# Shaping a minibinder for a GNAT family N-acetyltransferase

The site on this target, a GNAT family N-acetyltransferase from Bacteroidota, poses a mixed chemical problem. Its helices display nonpolar side chains among charged lysines, while its loops expose backbone groups that need hydrogen-bond partners. A binder has to cover the greasy surface without stranding polar groups away from water.

Target sequence: MSLEIKTISSQQTLSVRHPILRKGRPIESCYFKGDDLKETFHLGAFNKEEIIGVISCYLSNGIHFTNGVNYQIRGVAVLEKFQKKGIGKALMLKTEKTLRTSNCNFVWLNARVNANEFYTKLQYEPIGSIFDVPEIGNHQCFFKKLN

Starting minibinder, 72 residues: MSFEDELFEKLEAGMTPEEALEFLRENASEDSPNYAFLQFLIQEYFFDENGNYIPEGKELYEAIKNLDFYEQ

Predicted structure:
Amino acid sequence: MSLEIKTISSQQTLSVRHPILRKGRPIESCYFKGDDLKETFHLGAFNKEEIIGVISCYLSNGIHFTNGVNYQIRGVAVLEKFQKKGIGKALMLKTEKTLRTSNCNFVWLNARVNANEFYTKLQYEPIGSIFDVPEIGNHQCFFKKLN
Amino acid sequence: MSFEDELFEKLEAGMTPEEALEFLRENASEDSPNYAFLQFLIQEYFFDENGNYIPEGKELYEAIKNLDFYEQ
């Protein structure tokens, strides 16, 4: 396998977002608010010329950050047959590298509580209370200072 | 010793990025759970702009090599 991670359009995310994050729903459910804003970027993981994983990153303070330039990660997904190969980890690390060149103070995300060990090992810290997302489960906001 | 132990010993001894990719190709199964991740790390994380190995890369790899993540 020949993995490459590079910038993609919001439209290119759909072939991975749909089967992984929005299975059985209309394709329109795969567009996220802010996907086409100037400050937003998307990365795709490619096996040769096939897109197999995606991640999206949005300029956003959320509810916990008030100063500086802060980004939210959403829409991390890897096609089923390419899972368990470390592609999600690679997408996360490449995103952080990209954000460091963008003068990003904090990167943050909302994740299921069962992902705590993964984000903690990547040196993210929890912030705020655990909250429920109906039909999905308990979530925790995690953040990392990038400077 | 394991393939991974040998890789990191060679990296610390001055292996180039190109040599590291070749070592990975010759000594690891492309089906292994760590192959793609190591390939990414060699290409994007293990080396500075001068091609010198960054020792913190092994610590990161060891911390997360057994964790997996593929949707959010």
């Amino acid at each position: 396998m020949s993995l490459e991670i590079k910038t993609i359009s919001s439209q290119q995310t759909l072939s991975v977002r749909h089967p992984i994050l929005r299975k059985g729903r209309p394709i329109e459910s795969c567009y996220f608010k802010g996907d086409d804003l100037k400050e937003t970027f998307h990365l795709g993981a490619f096996n040769k010329e096939e897109i197999i994983g995606v991640i999206s990153c949005y300029l956003s303070n959320g509810i916990h950050f008030t100063n500086g330039v802060n980004y939210q990660i959403r829409g991390v997904a890897v096609l089923e047959k390419f899972q368990k190969k470390g592609i999600g980890k690679a997408l996360m690390l490449k995103t952080e590298k990209t954000l460091r060149t963008s003068n990003c103070n904090f990167v943050w995300l909302n994740a299921r509580v069962n992902a705590n060990e993964f984000y903690t090992k990547l040196q993210y810290e929890p912030i705020g209370s655990i909250f429920d997302v109906p039909e999905i489960g308990n979530h925790q906001c995690f953040f990392k200072k990038l400077n | 010793m394991s393939f991974e132990d040998e890789l990191f010993e060679k990296l610390e001894a001055g292996m180039t990025p190109e040599e590291a990719l070749e070592f990975l190709r010759e000594n690891a199964s492309e089906d292994s759970p760590n192959y793609a991740f190591l390939q990414f790390l060699i290409q994007e994380y293990f080396f500075d702009e001068n091609g010198n190995y960054i020792p913190e890369g092994k610590e990161l790899y060891e911390a997360i090599k057994n964790l997996d993540f593929y949707e959010q």

All structures and binding outcomes here come from computation, not measurement. Each trial makes one or more replacements in the reference, meaning the best design so far, and is compared with it. The starting design is the first reference, and it meets the target mainly through its third and fourth helices and its C-terminal loop.

## Trial 1: F69L

With F69L, in the binder's C-terminal loop, predicted binding is improved. The phenylalanine lies against target V76, G88 and F118. Leucine keeps V76 and F118, leaves G88, and reaches target M92 and Y119. A smaller, branched side chain probably settles into this nonpolar pocket more easily than a flat ring. F69L joins the reference.

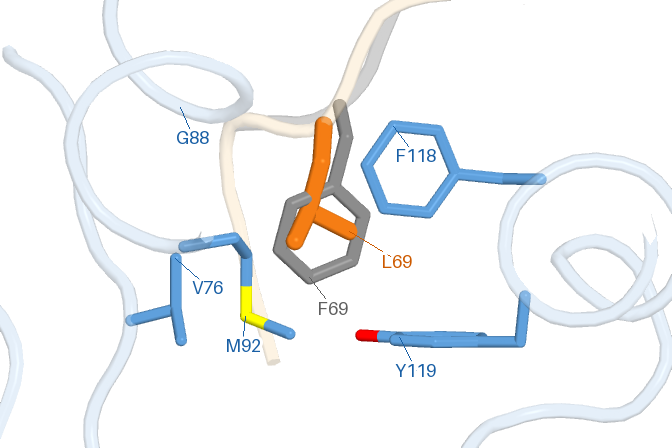
F69L among target V76, G88, M92, F118 and Y119, with the old side chain gray, the new one orange and target residues blue. Throughout, dashed lines are the polar contacts of just the one model drawn; the text counts only contacts that most of the models share.

## Trial 2: I64Y

I64Y, in binder helix 4, brings a predicted loss. Isoleucine touches target K89, K121 and L122, and its backbone hydrogen-bonds to K89. Tyrosine retains that bond and L122, but trades side-chain contact with K89 and K121 for target L93. The ring may suit this space poorly, and new interactions elsewhere, including a salt bridge from binder D31 to target K85, do not compensate. The reference keeps I64.

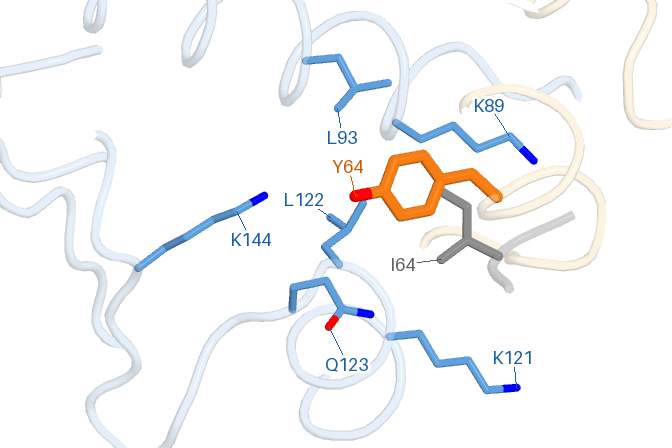
I64Y beside target K89, L93, K121 and L122.

## Trial 3: I64L

Computed binding goes down sharply with I64L. Leucine preserves the backbone bond to target K89 and still meets K121 and L122, but its side chain no longer rests on K89. Binder F37, L60 and L67 also lose touch with target G86, L93 and E117, respectively. Leucine and isoleucine differ only in where they branch, so shape seems to matter here beyond hydrophobicity. The replacement is dropped.

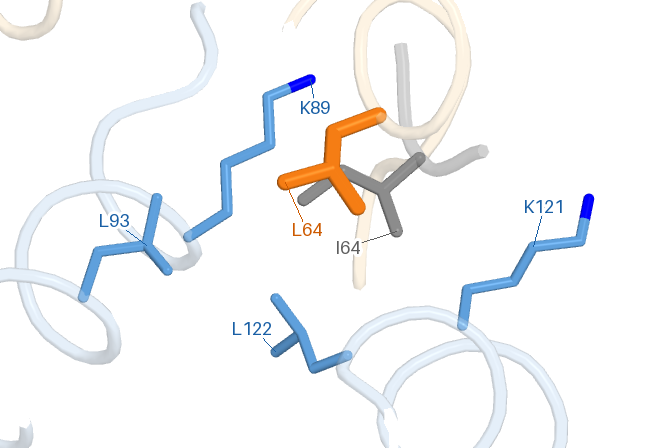
I64L with target K89, L93, K121 and L122.

## Trial 4: Q39Y

Q39Y, in binder helix 3, leaves predicted binding essentially unchanged. Glutamine hydrogen-bonds to the backbone of target L3, whereas tyrosine leans against target S2 and L3. Binder D68 also gains a bond to the backbone of target G86. The new contacts may roughly repay the lost one, and the reference retains Q39.

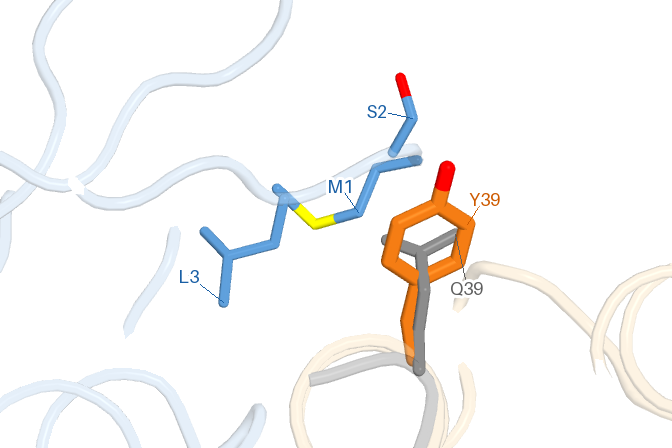
Q39Y next to target M1, S2 and L3.

## Trial 5: F40M

Predicted binding holds about steady after F40M, also in helix 3. Phenylalanine spans target I5, A90, L93 and K94, while the slimmer methionine covers only A90 and L93. Elsewhere, binder D31 gains a salt bridge to target K85 and binder E44 loses one to target K97. A flexible nonpolar side chain appears adequate here, but it offers no advantage, so F40 stays.

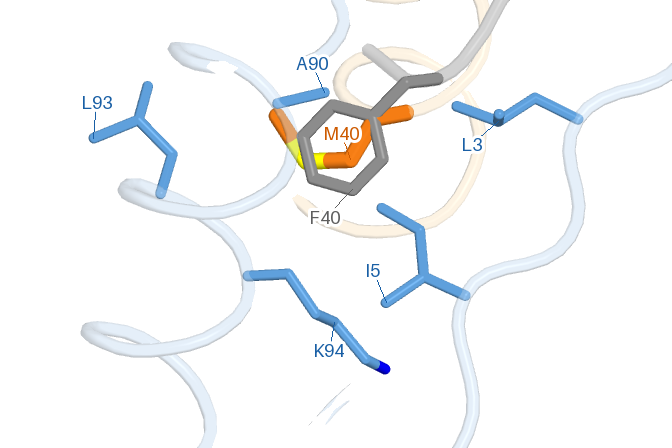
F40M against target L3, I5, A90, L93 and K94.

## Trial 6: K65D

K65D, just past binder helix 4, is predicted to diminish binding greatly. The lysine uses its backbone to hydrogen-bond with target K89. With aspartate, the binder cannot be placed reliably on the target, so there are no new contacts to explain the loss. Reversing the charge might disturb the end of the helix or the path of the loop. The reference keeps K65.

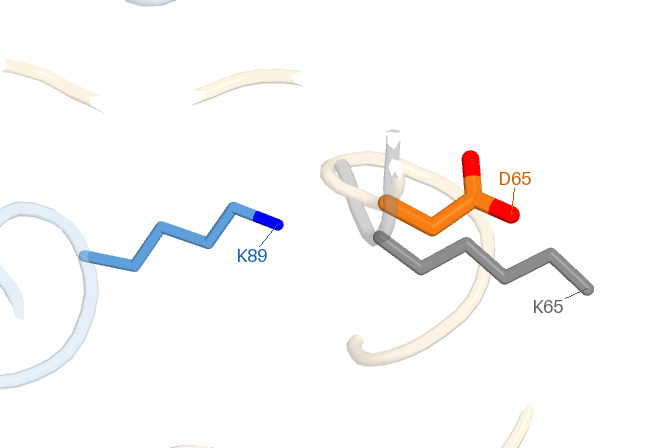
K65D and target K89.

## Trial 7: Q72E

Q72E, at the binder's C-terminus, gives a predicted gain. Both residues pair backbone to backbone with target V76, touch V76 and A111, and hydrogen-bond to Y119. Glutamate gives up bonds to the backbone of target G75 and N110, forms one to the backbone of R112, and lies against Y119. A carboxylate is a good acceptor for a backbone NH, which may help in this design, though the exchange of contacts does not establish a cause. Q72E is carried forward.

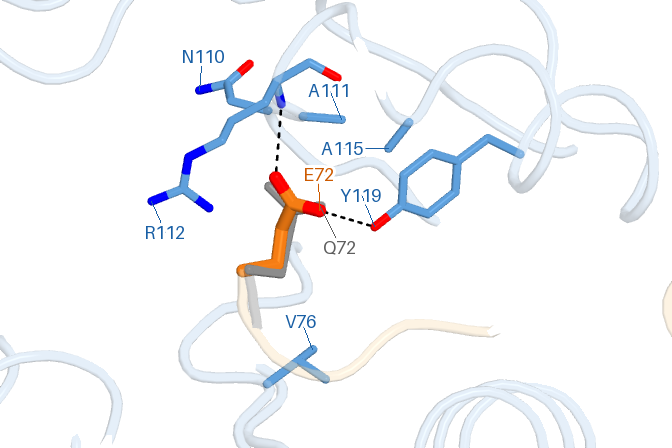
Q72E among target V76, N110, A111, R112 and Y119.

## Trial 8: L41A, E71I and E72D

Together, L41A in helix 3 and E71I and E72D in the terminal loop cause a large predicted loss. Binder L41 only grazes target L93, and alanine makes no lasting contact. Isoleucine at 71 replaces the glutamate's glancing contacts with firmer ones to target V76 and A77.

The shorter aspartate at 72 loses the interactions with target V76, A111, R112 and Y119 and bonds to H139 instead, while binder L69 comes away from target V76 and M92. A displaced tail is a plausible cause, but no single replacement can be blamed. None is kept.

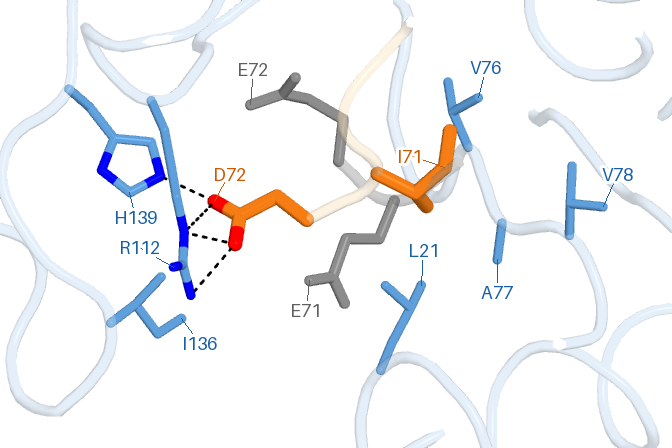
E72D and E71I with target V76, A77, R112 and H139.

## Trial 9: A36L, G57K and Y70D

Computed binding goes up when A36L, G57K and Y70D are made together. In helix 3, alanine at 36 reaches target M1 and L3, and the larger leucine extends this to S2, K85 and I87. Position 57, in helix 4, has no persistent target contact as either glycine or lysine.

In the loop, aspartate at 70 preserves the tyrosine's backbone pairing with target V78 and its contact with V78 and Q83, and adds a hydrogen bond to the backbone of target K84. Broader nonpolar coverage, the added bond or a steadier helix could each contribute, and this trial cannot separate them. All three replacements enter the reference.

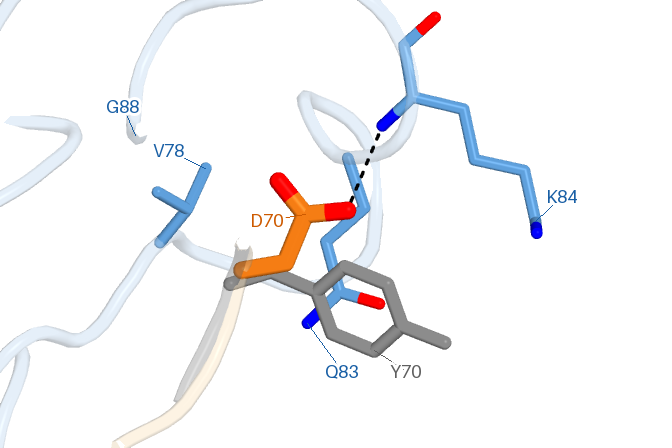
Y70D beside target V78, Q83, K84 and G88.

## Trial 10: Q39E, I64M and D68R

The combination of Q39E, I64M and D68R strongly reduces predicted binding. Glutamate at 39 keeps the bond to the backbone of target L3 and adds contact with S2. Loop residue 68 touches target K84 as either aspartate or arginine, although arginine sets like charges side by side. Methionine at 64 holds on to target K89 but exchanges K121 for L93 and L122.

Farther along, binder D70 loses both its backbone pairing and its packing with target V78. The result fits the earlier sensitivity of position 64, but either charge change could also be responsible. The reference stays as it is.

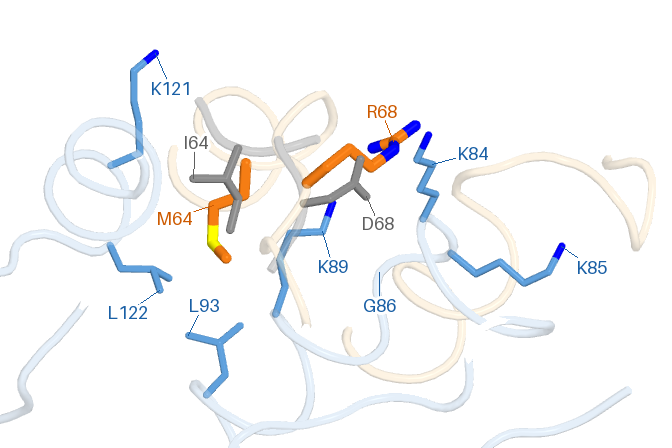
I64M and D68R with target K84, K89, L93, K121 and L122.

## Trial 11: Y45T

Y45T, in helix 3, makes no appreciable difference to predicted binding. Tyrosine rests on target L93, while the shorter threonine has no stable contact with the target. Binder F37, F40 and L60 also cover L93, which may make the ring dispensable. Y45 remains in the reference.

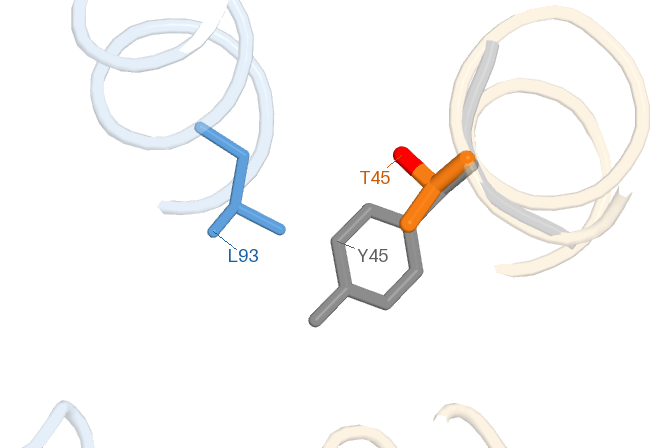
Y45T near target L93.

## Trial 12: E72Q

Predicted binding is about the same with E72Q, which restores the starting residue. Glutamine keeps the backbone pairing with target V76, regains the bonds to G75 and N110, and loses those to R112 and Y119. The two arrangements seem comparable in the present reference, so the advantage of glutamate in trial 7 may depend on the surrounding sequence. E72 is retained.

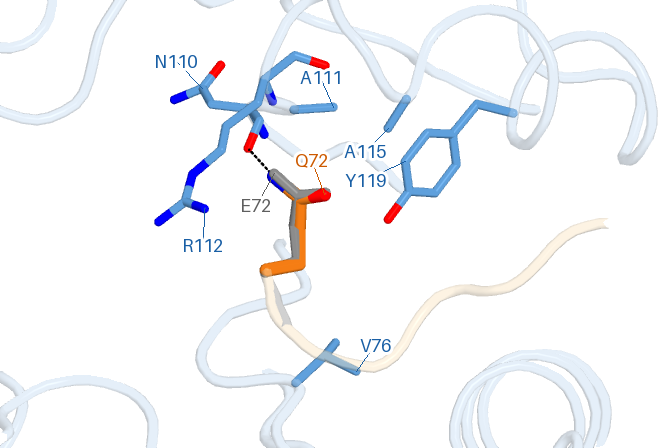
E72Q among target V76, N110, A111, R112 and Y119.

## Trial 13: D70Y

D70Y, another reversion, leaves computed binding roughly level. Tyrosine lacks the aspartate's bond to the backbone of target K84 but maintains the pairing with V78 and contact with V78 and Q83. Binder D68 meanwhile shifts from target K84 to G86 and G88.

This suggests that the gain in trial 9 owes more to A36L, G57K or both. The added contacts make A36L the likelier source, though it has not been tested alone. The reference keeps D70.

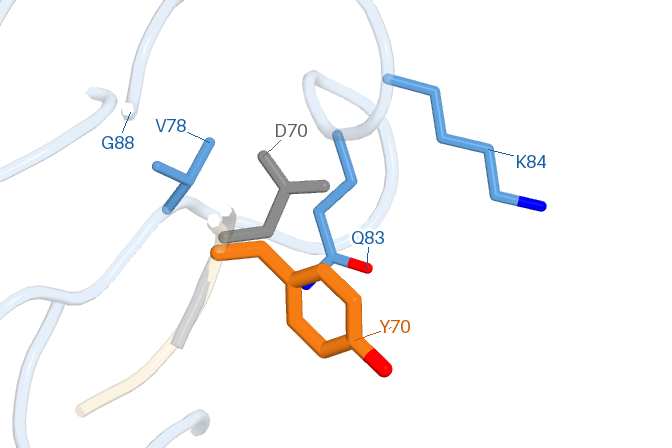
D70Y beside target V78, Q83, K84 and G88.

## Trial 14: D70V

D70V is predicted to diminish binding. The aspartate's interactions with target V78, Q83 and K84 disappear, and valine lies against target A115 instead. Neighboring binder L69 also loses target M92 and Y119. Since residues as different as aspartate and tyrosine both support the backbone pairing with V78, valine's branching close to the main chain may disfavor the loop shape that allows it. The replacement is not adopted.

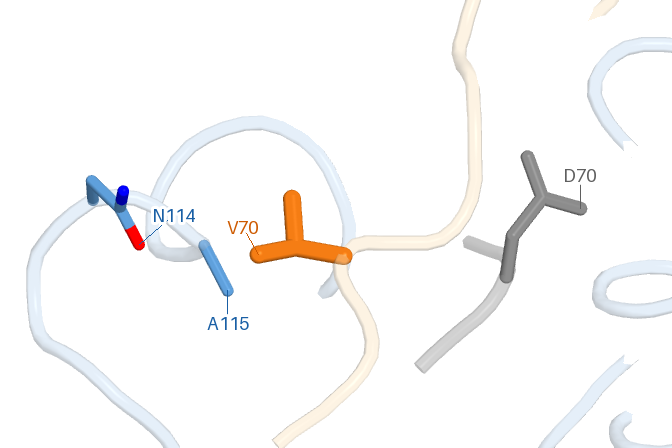
D70V near target N114 and A115, with the old binder superimposed on the new pose.

## Trial 15: Y35F

With Y35F, in helix 3, predicted binding is effectively unchanged. Either ring only brushes target M1, so the hydroxyl that distinguishes them probably contributes little at the interface. Y35 stays.

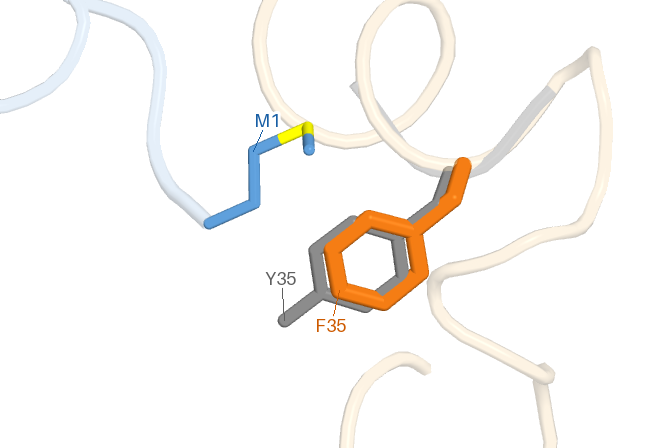
Y35F near target M1.

## Trial 16: E44D, E71A and E72A

Making E44D, E71A and E72A at once has little effect on predicted binding. In helix 3, aspartate at 44 keeps the salt bridge to target K94 and the backbone bond to K97, but loses the K97 salt bridge. Alanine at 71 gives up a salt bridge to target R112 and only skims I20 and L21. Alanine at 72 retains just the backbone pairing with target V76.

These glutamate side chains may matter less than their contacts suggest, perhaps because charged groups pay a price for leaving water, although opposing effects could also cancel. The pairing with V76 survives here and is lost in trial 8, hinting that the tail's backbone position matters more. The replacements are not carried forward.

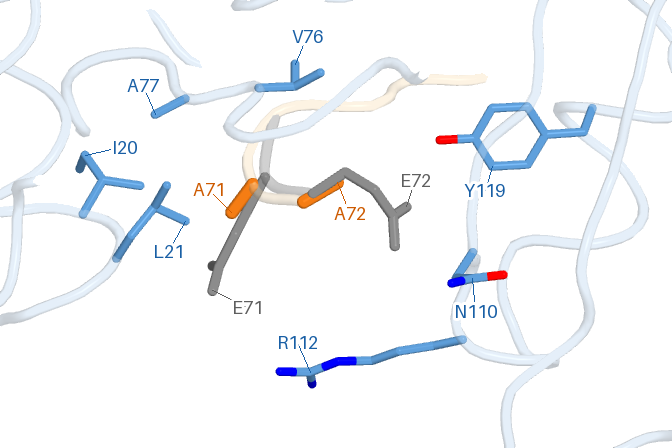
E72A and E71A with target I20, L21, V76, R112 and Y119.

## The final design

The best design is the reference established in trial 9. It carries A36L, G57K, F69L, Y70D and Q72E, shows a large predicted gain over the start, and has a confidently modelled interface.

Final sequence: MSFEDELFEKLEAGMTPEEALEFLRENASEDSPNYLFLQFLIQEYFFDENGNYIPEKKELYEAIKNLDLDEE

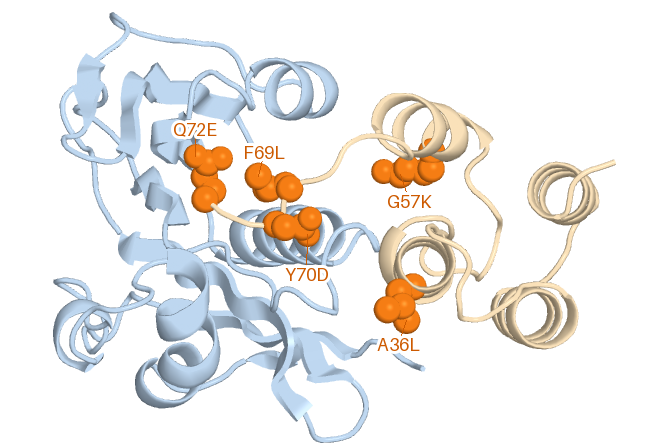
The whole final complex, with the target pale blue, the binder pale orange and the side chains that differ from the start as orange spheres.

## What this target wants from a binder

The predictions favor nonpolar side chains of the right shape. Leucine is preferred to phenylalanine at binder position 69, in the pocket formed by target V76, M92, F118 and Y119. At 64, isoleucine fares best and is the only residue tried whose side chain meets both target K89 and K121. Helix 3 covers the surface around target A90 and L93 with F37, which is never varied, and F40, where methionine also serves. Leucine at 36 broadens that coverage and is favored in company with lysine at 57.

In the tail, the predictions favor backbone pairing from binder position 70 to target V78 and from 72 to target V76. Side-chain identity is freer: aspartate or tyrosine serves at 70, and glutamate, glutamine or, in one combination, alanine at 72. Binder positions 35, 39 and 45 tolerate the single replacements tried without benefiting.

The predictions argue against leucine or tyrosine at 64, aspartate at 65 and valine at 70. They also disfavor the combinations in trials 8 and 10, each of which breaks a backbone pairing between the tail and the target.